# Mutating a minibinder against a bacterial DUF1987 domain-containing protein

The target is a bacterial DUF1987 domain-containing protein.

Target sequence: MENLFIQGNTDTPTISFDTHKNSFEVSGKIMPEDAAKCFEPMRNWFIDHGKLLKNQTKIVFKLDYINLESCKELLNLLILVEKSILLEGNSIEIDWYVKENNSIVQDTGQDLAELIKIPVNFKKY

Starting binder: LSPEQRRQIAAILPEVAGLRKALGGSPEENARELERIRVFFVRFLERINRHERRQTARRLGLPPN

In silico complex, binder last:
Amino acid sequence: MENLFIQGNTDTPTISFDTHKNSFEVSGKIMPEDAAKCFEPMRNWFIDHGKLLKNQTKIVFKLDYINLESCKELLNLLILVEKSILLEGNSIEIDWYVKENNSIVQDTGQDLAELIKIPVNFKKY
Amino acid sequence: LSPEQRRQIAAILPEVAGLRKALGGSPEENARELERIRVFFVRFLERINRHERRQTARRLGLPPN
């Protein structure tokens, strides 16, 4: 099972999927010019490796901001993960980190948690 | 929502609906899920609009379409 690492910049996320540590994190600001291209490596990674994930795997999101097109791509990614994990009977959860006073990210995470079947755990940092 | 924001949601929903259809379920269930997804994006844009009213547009860092 291969790792995925993409270093972000001011407007694109850092993606760090480390299979040896069982650590899967997306962090930073998600405002790319091409949201579909930005999310493509993660989508392909879950297609290739999603069935190999261990039970009780957590995907960590530490977002500073997300624009509309990226929010659509995130929802599509999470629907894919939900299908891949639920069909295989594995447990997966989301740890959604929110900085104090970031109401856009906080409220988006709350609405997302009601929309998907993947359990979402809210954390402060 | 502005007319442009409504067009953006209308363009998004067919893509998400195609993915939801691939997950199966009854036609009634799929219609309810699509409506829930539409409401999600409406609420998302309303949050952006509230934030923008409180701050300048350039501080929001909104990308081009």
């Amino acid at each position: 099972m291969e790792n995925l690492f993409i270093q972000g910049n001011t407007d694109t996320p850092t993606i760090s999927f480390d299979t040896h540590k069982n650590s899967f994190e997306v962090s930073g600001k998600i405002m790319p010019e091409d949201a579909a291209k930005c999310f493509e490596p993660m989508r392909n990674w879950f297609i290739d490796h999603g069935k190999l994930l261990k039970n009780q795997t957590k995907i960590v999101f530490k977002l500073d901001y997300i624009n509309l097109e990226s929010c659509k791509e995130l929802l599509n990614l999470l629907i894919l993960v939900e299908k891949s994990i639920l069909l295989e009977g594995n447990s997966i959860e989301i740890d959604w980190y929110v900085k104090e006073n970031n109401s856009i990210v906080q409220d988006t995470g709350q609405d997302l948690a009601e929309l998907i079947k993947i359990p979402v755990n809210f954390k402060k940092y | 929502l502005s007319p442009e924001q409504r067009r953006q949601i209308a363009a998004i929903l067919p893509e998400v609906a195609g993915l939801r259809k691939a997950l199966g379920g009854s036609p009634e269930e799929n219609a309810r899920e699509l409506e829930r997804i539409r409401v999600f994006f409406v609420r998302f844009l309303e949050r952006i609009n509230r934030h923008e009213r409180r701050q300048t547009a350039r501080r929001l860092g909104l990308p081009p379409n």

Every structure and effect on binding here is a computed estimate, presumably reasonable but not measured.

## 1. E15D

Binder E15, in helix 1, forms a salt bridge with target K72, close to the like-charged E73. With E15D in place, the target is predicted to be engaged about as well as by the starting design, which we keep. Aspartate makes the same contacts, so the extra methylene seems dispensable.

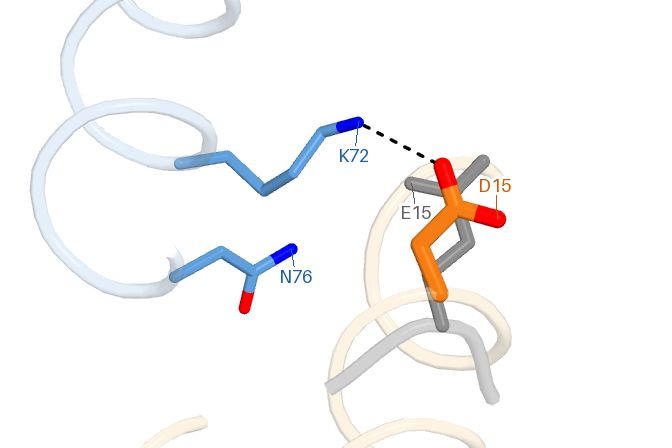
E15D beside target K72 and N76, with the old side chain in gray, the new one in orange and target residues in blue. Throughout, dashed lines are the polar contacts of just the one model drawn; the text goes by what most predictions agree on, which may be fewer bonds.

## 2. G61V

Binder G61 sits in a loop and makes no lasting contact with the target. When it comes to G61V, predicted binding stays about where it was. Valine finds no partner either, which probably explains the indifference, and glycine stays.

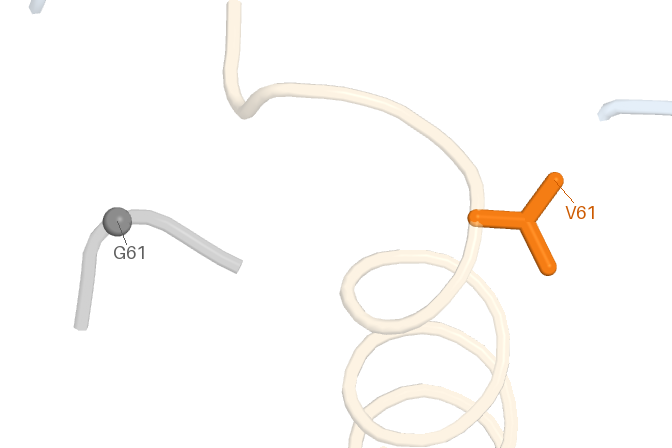
G61V, with the old binder overlaid on the new pose and no target residue near enough to draw.

## 3. F40S

Binder F40, in helix 2, nestles among target C71, D111, L112 and L115. Under the F40S variant, the interaction is expected to be strongly disfavoured. The binder no longer settles into a reliable pose, presumably because a small polar serine cannot fill this largely hydrophobic site. We keep F40.

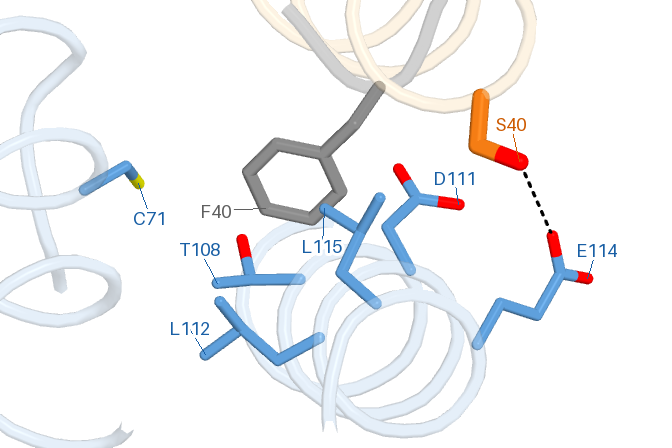
F40S with target C71, T108, D111, L112, E114 and L115.

## 4. H51V

Further along helix 2, binder H51 rests against target I104. Following H51V, the modelled complex shows essentially unchanged binding. Valine touches I104 too, suggesting that this contact needs nothing specific to the imidazole. The mutation is not carried forward.

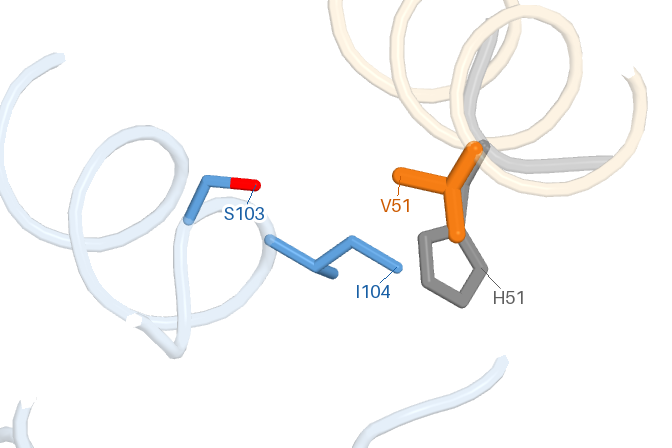
H51V next to target S103 and I104.

## 5. Q8F+F40Y

Binder Q8, in helix 1, touches target L68, while binder F40 occupies its site between target C71 and L115. With Q8F+F40Y in place, predicted engagement is far worse than for the best design so far, and both are dropped.

F8 spreads over target L68, E69 and K72, while binder I12 loses L68. Y40 trades target C71 for L75. Burying the tyrosine hydroxyl may be costly, or F8 may crowd its neighbour; this variant cannot separate the two.

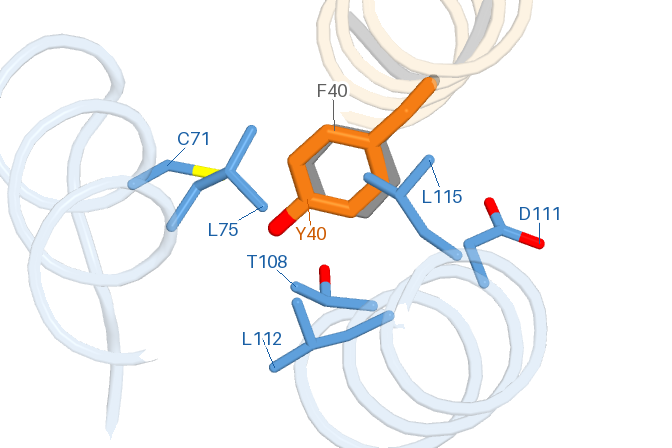
F40Y among target C71, L75, T108, D111, L112 and L115.

## 6. F44H

Binder F44, one turn beyond F40, covers target I66, N67, L68, C71 and T108. With F44H, computed binding gets worse. Histidine hydrogen-bonds to target T108 and the I66 backbone but lets go of N67 and L68, and binder F41 and I48 each lose a contact. The new hydrogen bonds apparently do not repay the lost hydrophobic packing, so F44 stays.

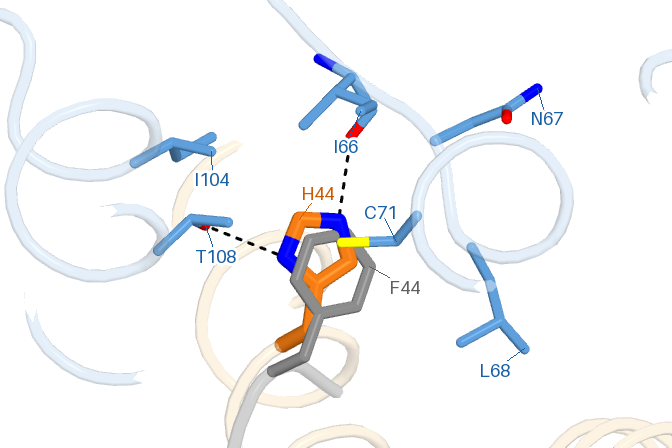
F44H with target I66, N67, L68, C71, I104 and T108.

## 7. R47E

Binder R47, in helix 2, lies against target D107, hydrogen-bonds to T108 and forms a salt bridge with D111. Under R47E, the interaction is predicted to be largely unaffected.

Glutamate instead hydrogen-bonds to target S103 and touches I104, despite the nearby negative D107. These contacts may compensate, and binder R43 still pairs with target D111. We retain R47.

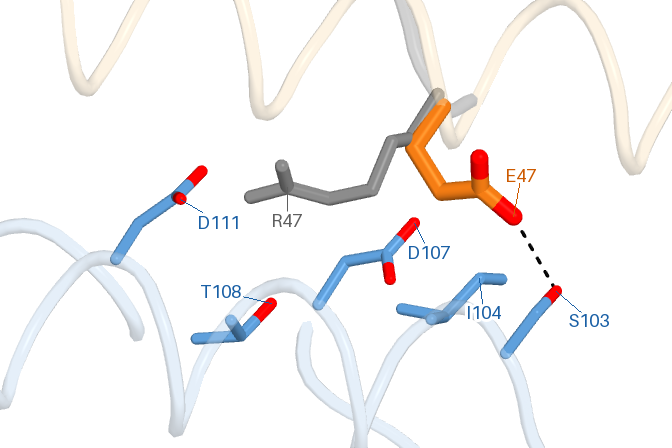
R47E near target S103, I104, D107, T108 and D111.

## 8. V16I+E33R

Binder V16, in helix 1, only grazes target K72, N76 and I79, and binder E33, in helix 2, just reaches target L115. Following V16I+E33R, the complex shows about the same predicted binding, and neither is kept.

I16 still makes only marginal contact. R33 pairs with target E82 and hydrogen-bonds to the L115 backbone, but it lies against the positive K117, and binder R36 loses its contacts. Gains and losses may cancel.

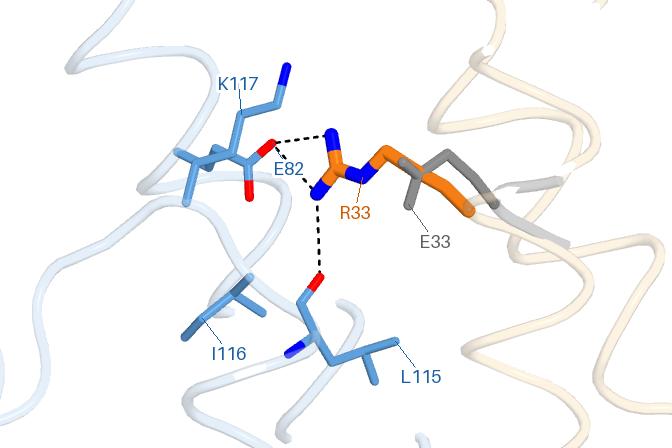
E33R with target E82, L115, I116 and K117.

## 9. E33R+R47V

Here the lightly engaged binder E33 changes together with R47, the partner of target D107, T108 and D111. With E33R+R47V in place, the target is expected to be engaged less well than by the best design so far.

R33 behaves as before, while V47 touches only target I104. Binder E29 gains a salt bridge with target K117, but binder L19, R20 and L23 each lose a contact. Unlike arginine or glutamate, valine offers no side-chain hydrogen bond, which may matter, though its effect is not isolated. The pair is dropped.

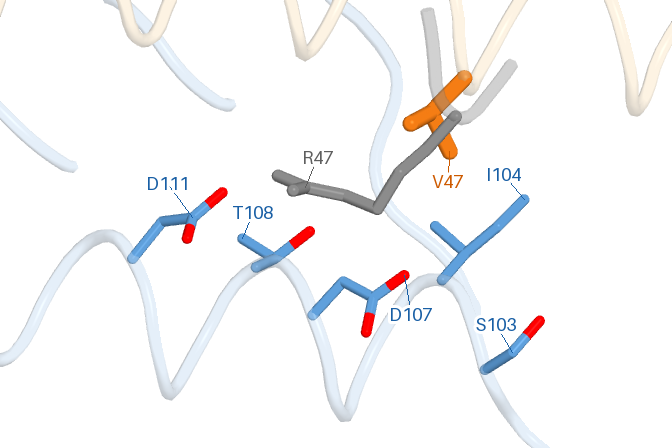
R47V near target S103, I104, D107, T108 and D111.

## 10. L23F

Binder L23, late in helix 1, leans on target I79 and K83. As for L23F, modelled binding hardly moves, and leucine stays. The ring keeps both partners and adds target L87, with small rearrangements elsewhere. Extra contact at this edge of the site seems to be worth little.

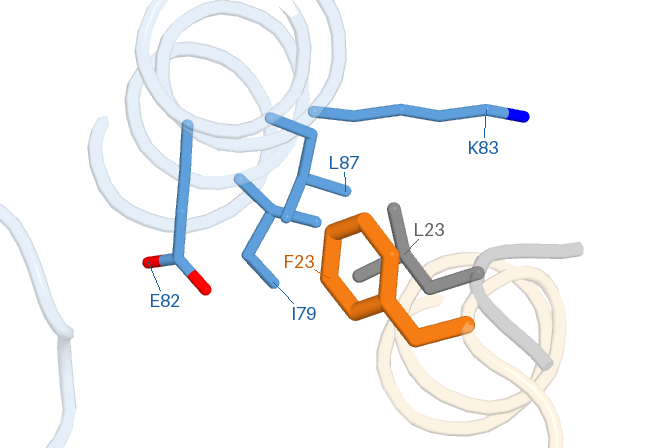
L23F beside target I79, E82, K83 and L87.

## 11. F41Q

Binder F41, in helix 2, sits against target L68, C71, K72 and L75. Under the F41Q variant, the predicted interaction is heavily disfavoured. No trustworthy pose emerges, so there are no new contacts to read. A polar amide is probably a poor substitute for a ring on this nonpolar surface, and F41 stays.

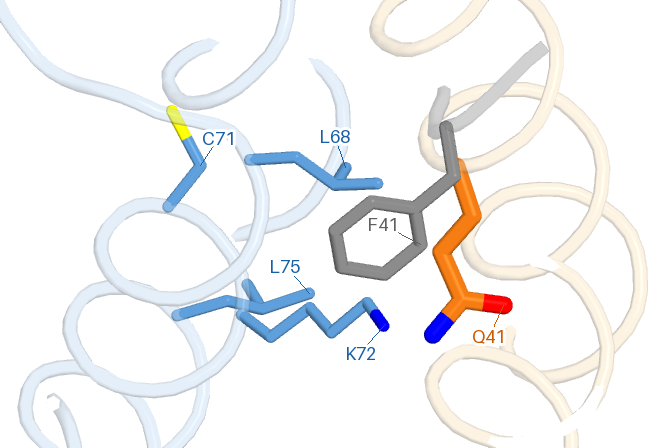
F41Q with target L68, C71, K72 and L75.

## 12. R36F

Binder R36, in helix 2, hydrogen-bonds to the backbone of target E114 and touches L115. Following R36F, computed binding is roughly unchanged. Phenylalanine loses the hydrogen bond and merely brushes L115, so the arginine's contacts appear to contribute little. The mutation is not kept.

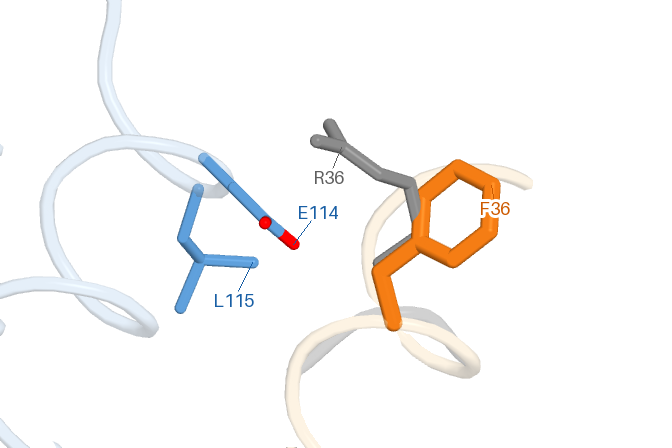
R36F next to target E114 and L115.

## 13. I12K+E15K

In helix 1, binder I12 touches target L68 and K72, and binder E15 pairs with that same lysine. With I12K+E15K in place, the target is predicted to be engaged worse than by the best design so far, which remains the starting one.

K12 forms a salt bridge with target E69 but leaves L68, and K15 only skims target E73 and N76. Losing the hydrophobic contact, losing the K72 salt bridge or bringing positive charge near K72 could each contribute.

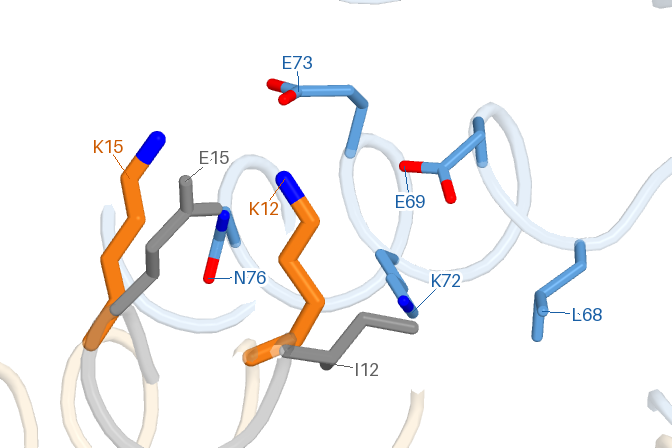
I12K+E15K with target L68, E69, K72, E73 and N76.

## 14. V16F

Binder V16 faces target K72, N76 and I79 but scarcely reaches them. When it comes to V16F, predicted binding gets better, and this becomes the best design so far.

The ring lies against target K72, L75, N76 and I79, while binder L19, R20 and L23 give up contacts with N76 or I79. Phenylalanine seems to span a gap that valine and isoleucine are too short to fill.

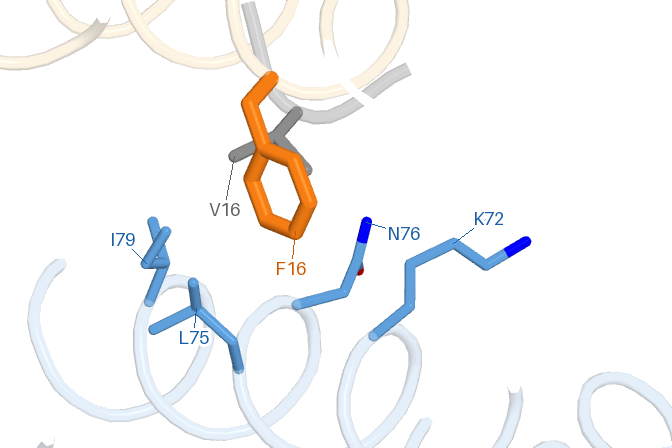
V16F against target K72, L75, N76 and I79.

## 15. F16I+F44L

Two binder rings become aliphatic: the new F16, on the target helix from K72 to I79, and F44, on the patch around target I66 and C71. Under F16I+F44L, the interaction is expected to be disfavoured, so both rings stay.

I16 only grazes its site, L44 holds just target L68 and C71, and binder I48 loses target Y65 and I104. Both sites look underfilled, though we cannot apportion the loss.

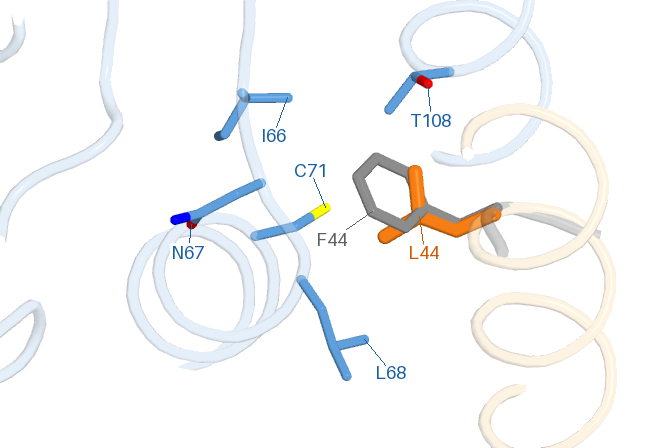
F44L with target I66, N67, L68, C71 and T108.

## 16. R20L+E46R

Binder R20, in helix 1, now only brushes target I79, and binder E46, in helix 2, has no consistent target partner. Following R20L+E46R, the modelled complex shows improved binding, and both mutations are carried forward with V16F.

The direct contacts do not explain this: L20 only skims target I79 and K83, and R46 remains unengaged. Elsewhere, binder E33 gains a salt bridge with target K83, and binder L19 and F40 reach target N76 and L75, respectively. The effect may be indirect and could come from either mutation.

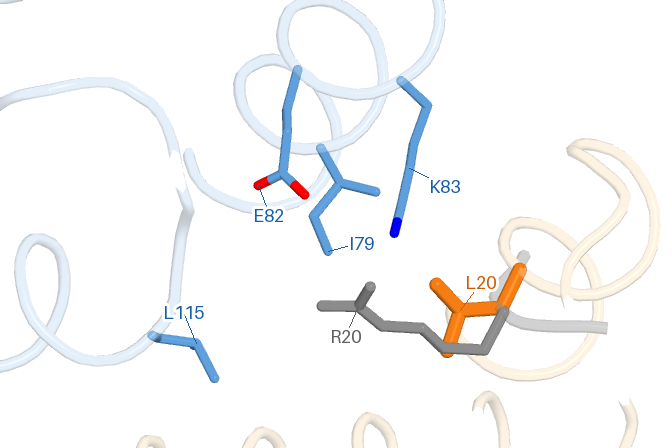
R20L near target I79, E82, K83 and L115.

## 17. E33R

Binder E33 now pairs with target K83 while lying near the negative E82. With E33R in place, predicted engagement is about as good as for the best design so far, so E33 stays. Arginine pairs with target E82 instead, near the positive K117, and binder F40 loses target L75. Either charge finds one partner and one repulsive neighbour, which may explain the tie.

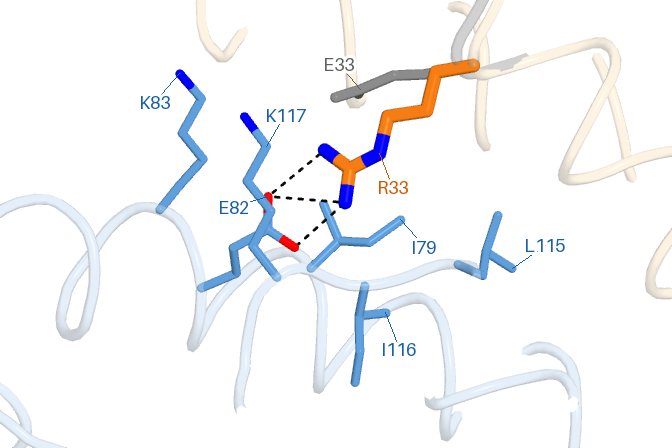
E33R with target I79, E82, K83, L115, I116 and K117.

## The final design and what the target wants

The best design overall carries V16F+R20L+E46R. It is predicted to bind far better than the start, with a confidently modelled interface.

Final binder: LSPEQRRQIAAILPEFAGLLKALGGSPEENARELERIRVFFVRFLRRINRHERRQTARRLGLPPN

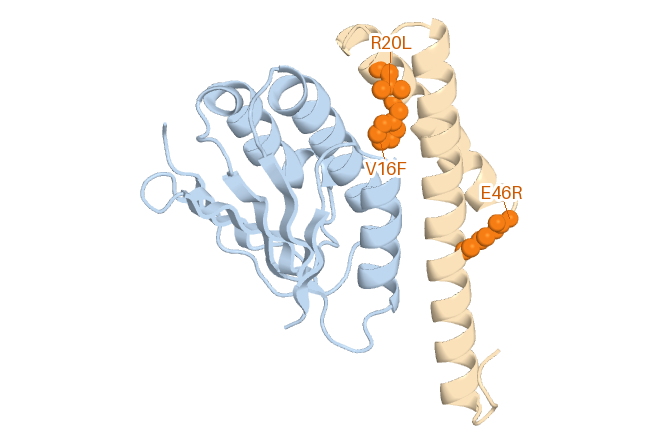
The final complex, with the target in pale blue, the binder in pale orange and the side chains that differ from the start as orange spheres.

The predictions favour an aromatic core. Binder F40, F41 and F44 cover the hydrophobic surface formed by target I66, L68, C71, L75, L112 and L115, and binder F16 extends that cover to target N76 and I79. Phenylalanine fares best of the residues tried at all four positions. Polar replacements at 40, 41 or 44 are the clearest thing to avoid, even when they add hydrogen bonds. Tyrosine at 40 and leucine at 44 are also suspect, though each is tested only in a pair.

Beside the core, the predictions favour a hydrophobic residue at binder position 12 and an acid at 15, facing target K72, over two lysines. They also favour binder L20 and R46 together, for reasons that remain unclear. Binder positions 23, 33, 36, 47, 51 and 61 tolerate the single mutations tried, although E33R+R47V is best avoided. Swapping salt bridges at the rim does little for predicted binding, whereas filling the gap beside the core with a large nonpolar ring improves it.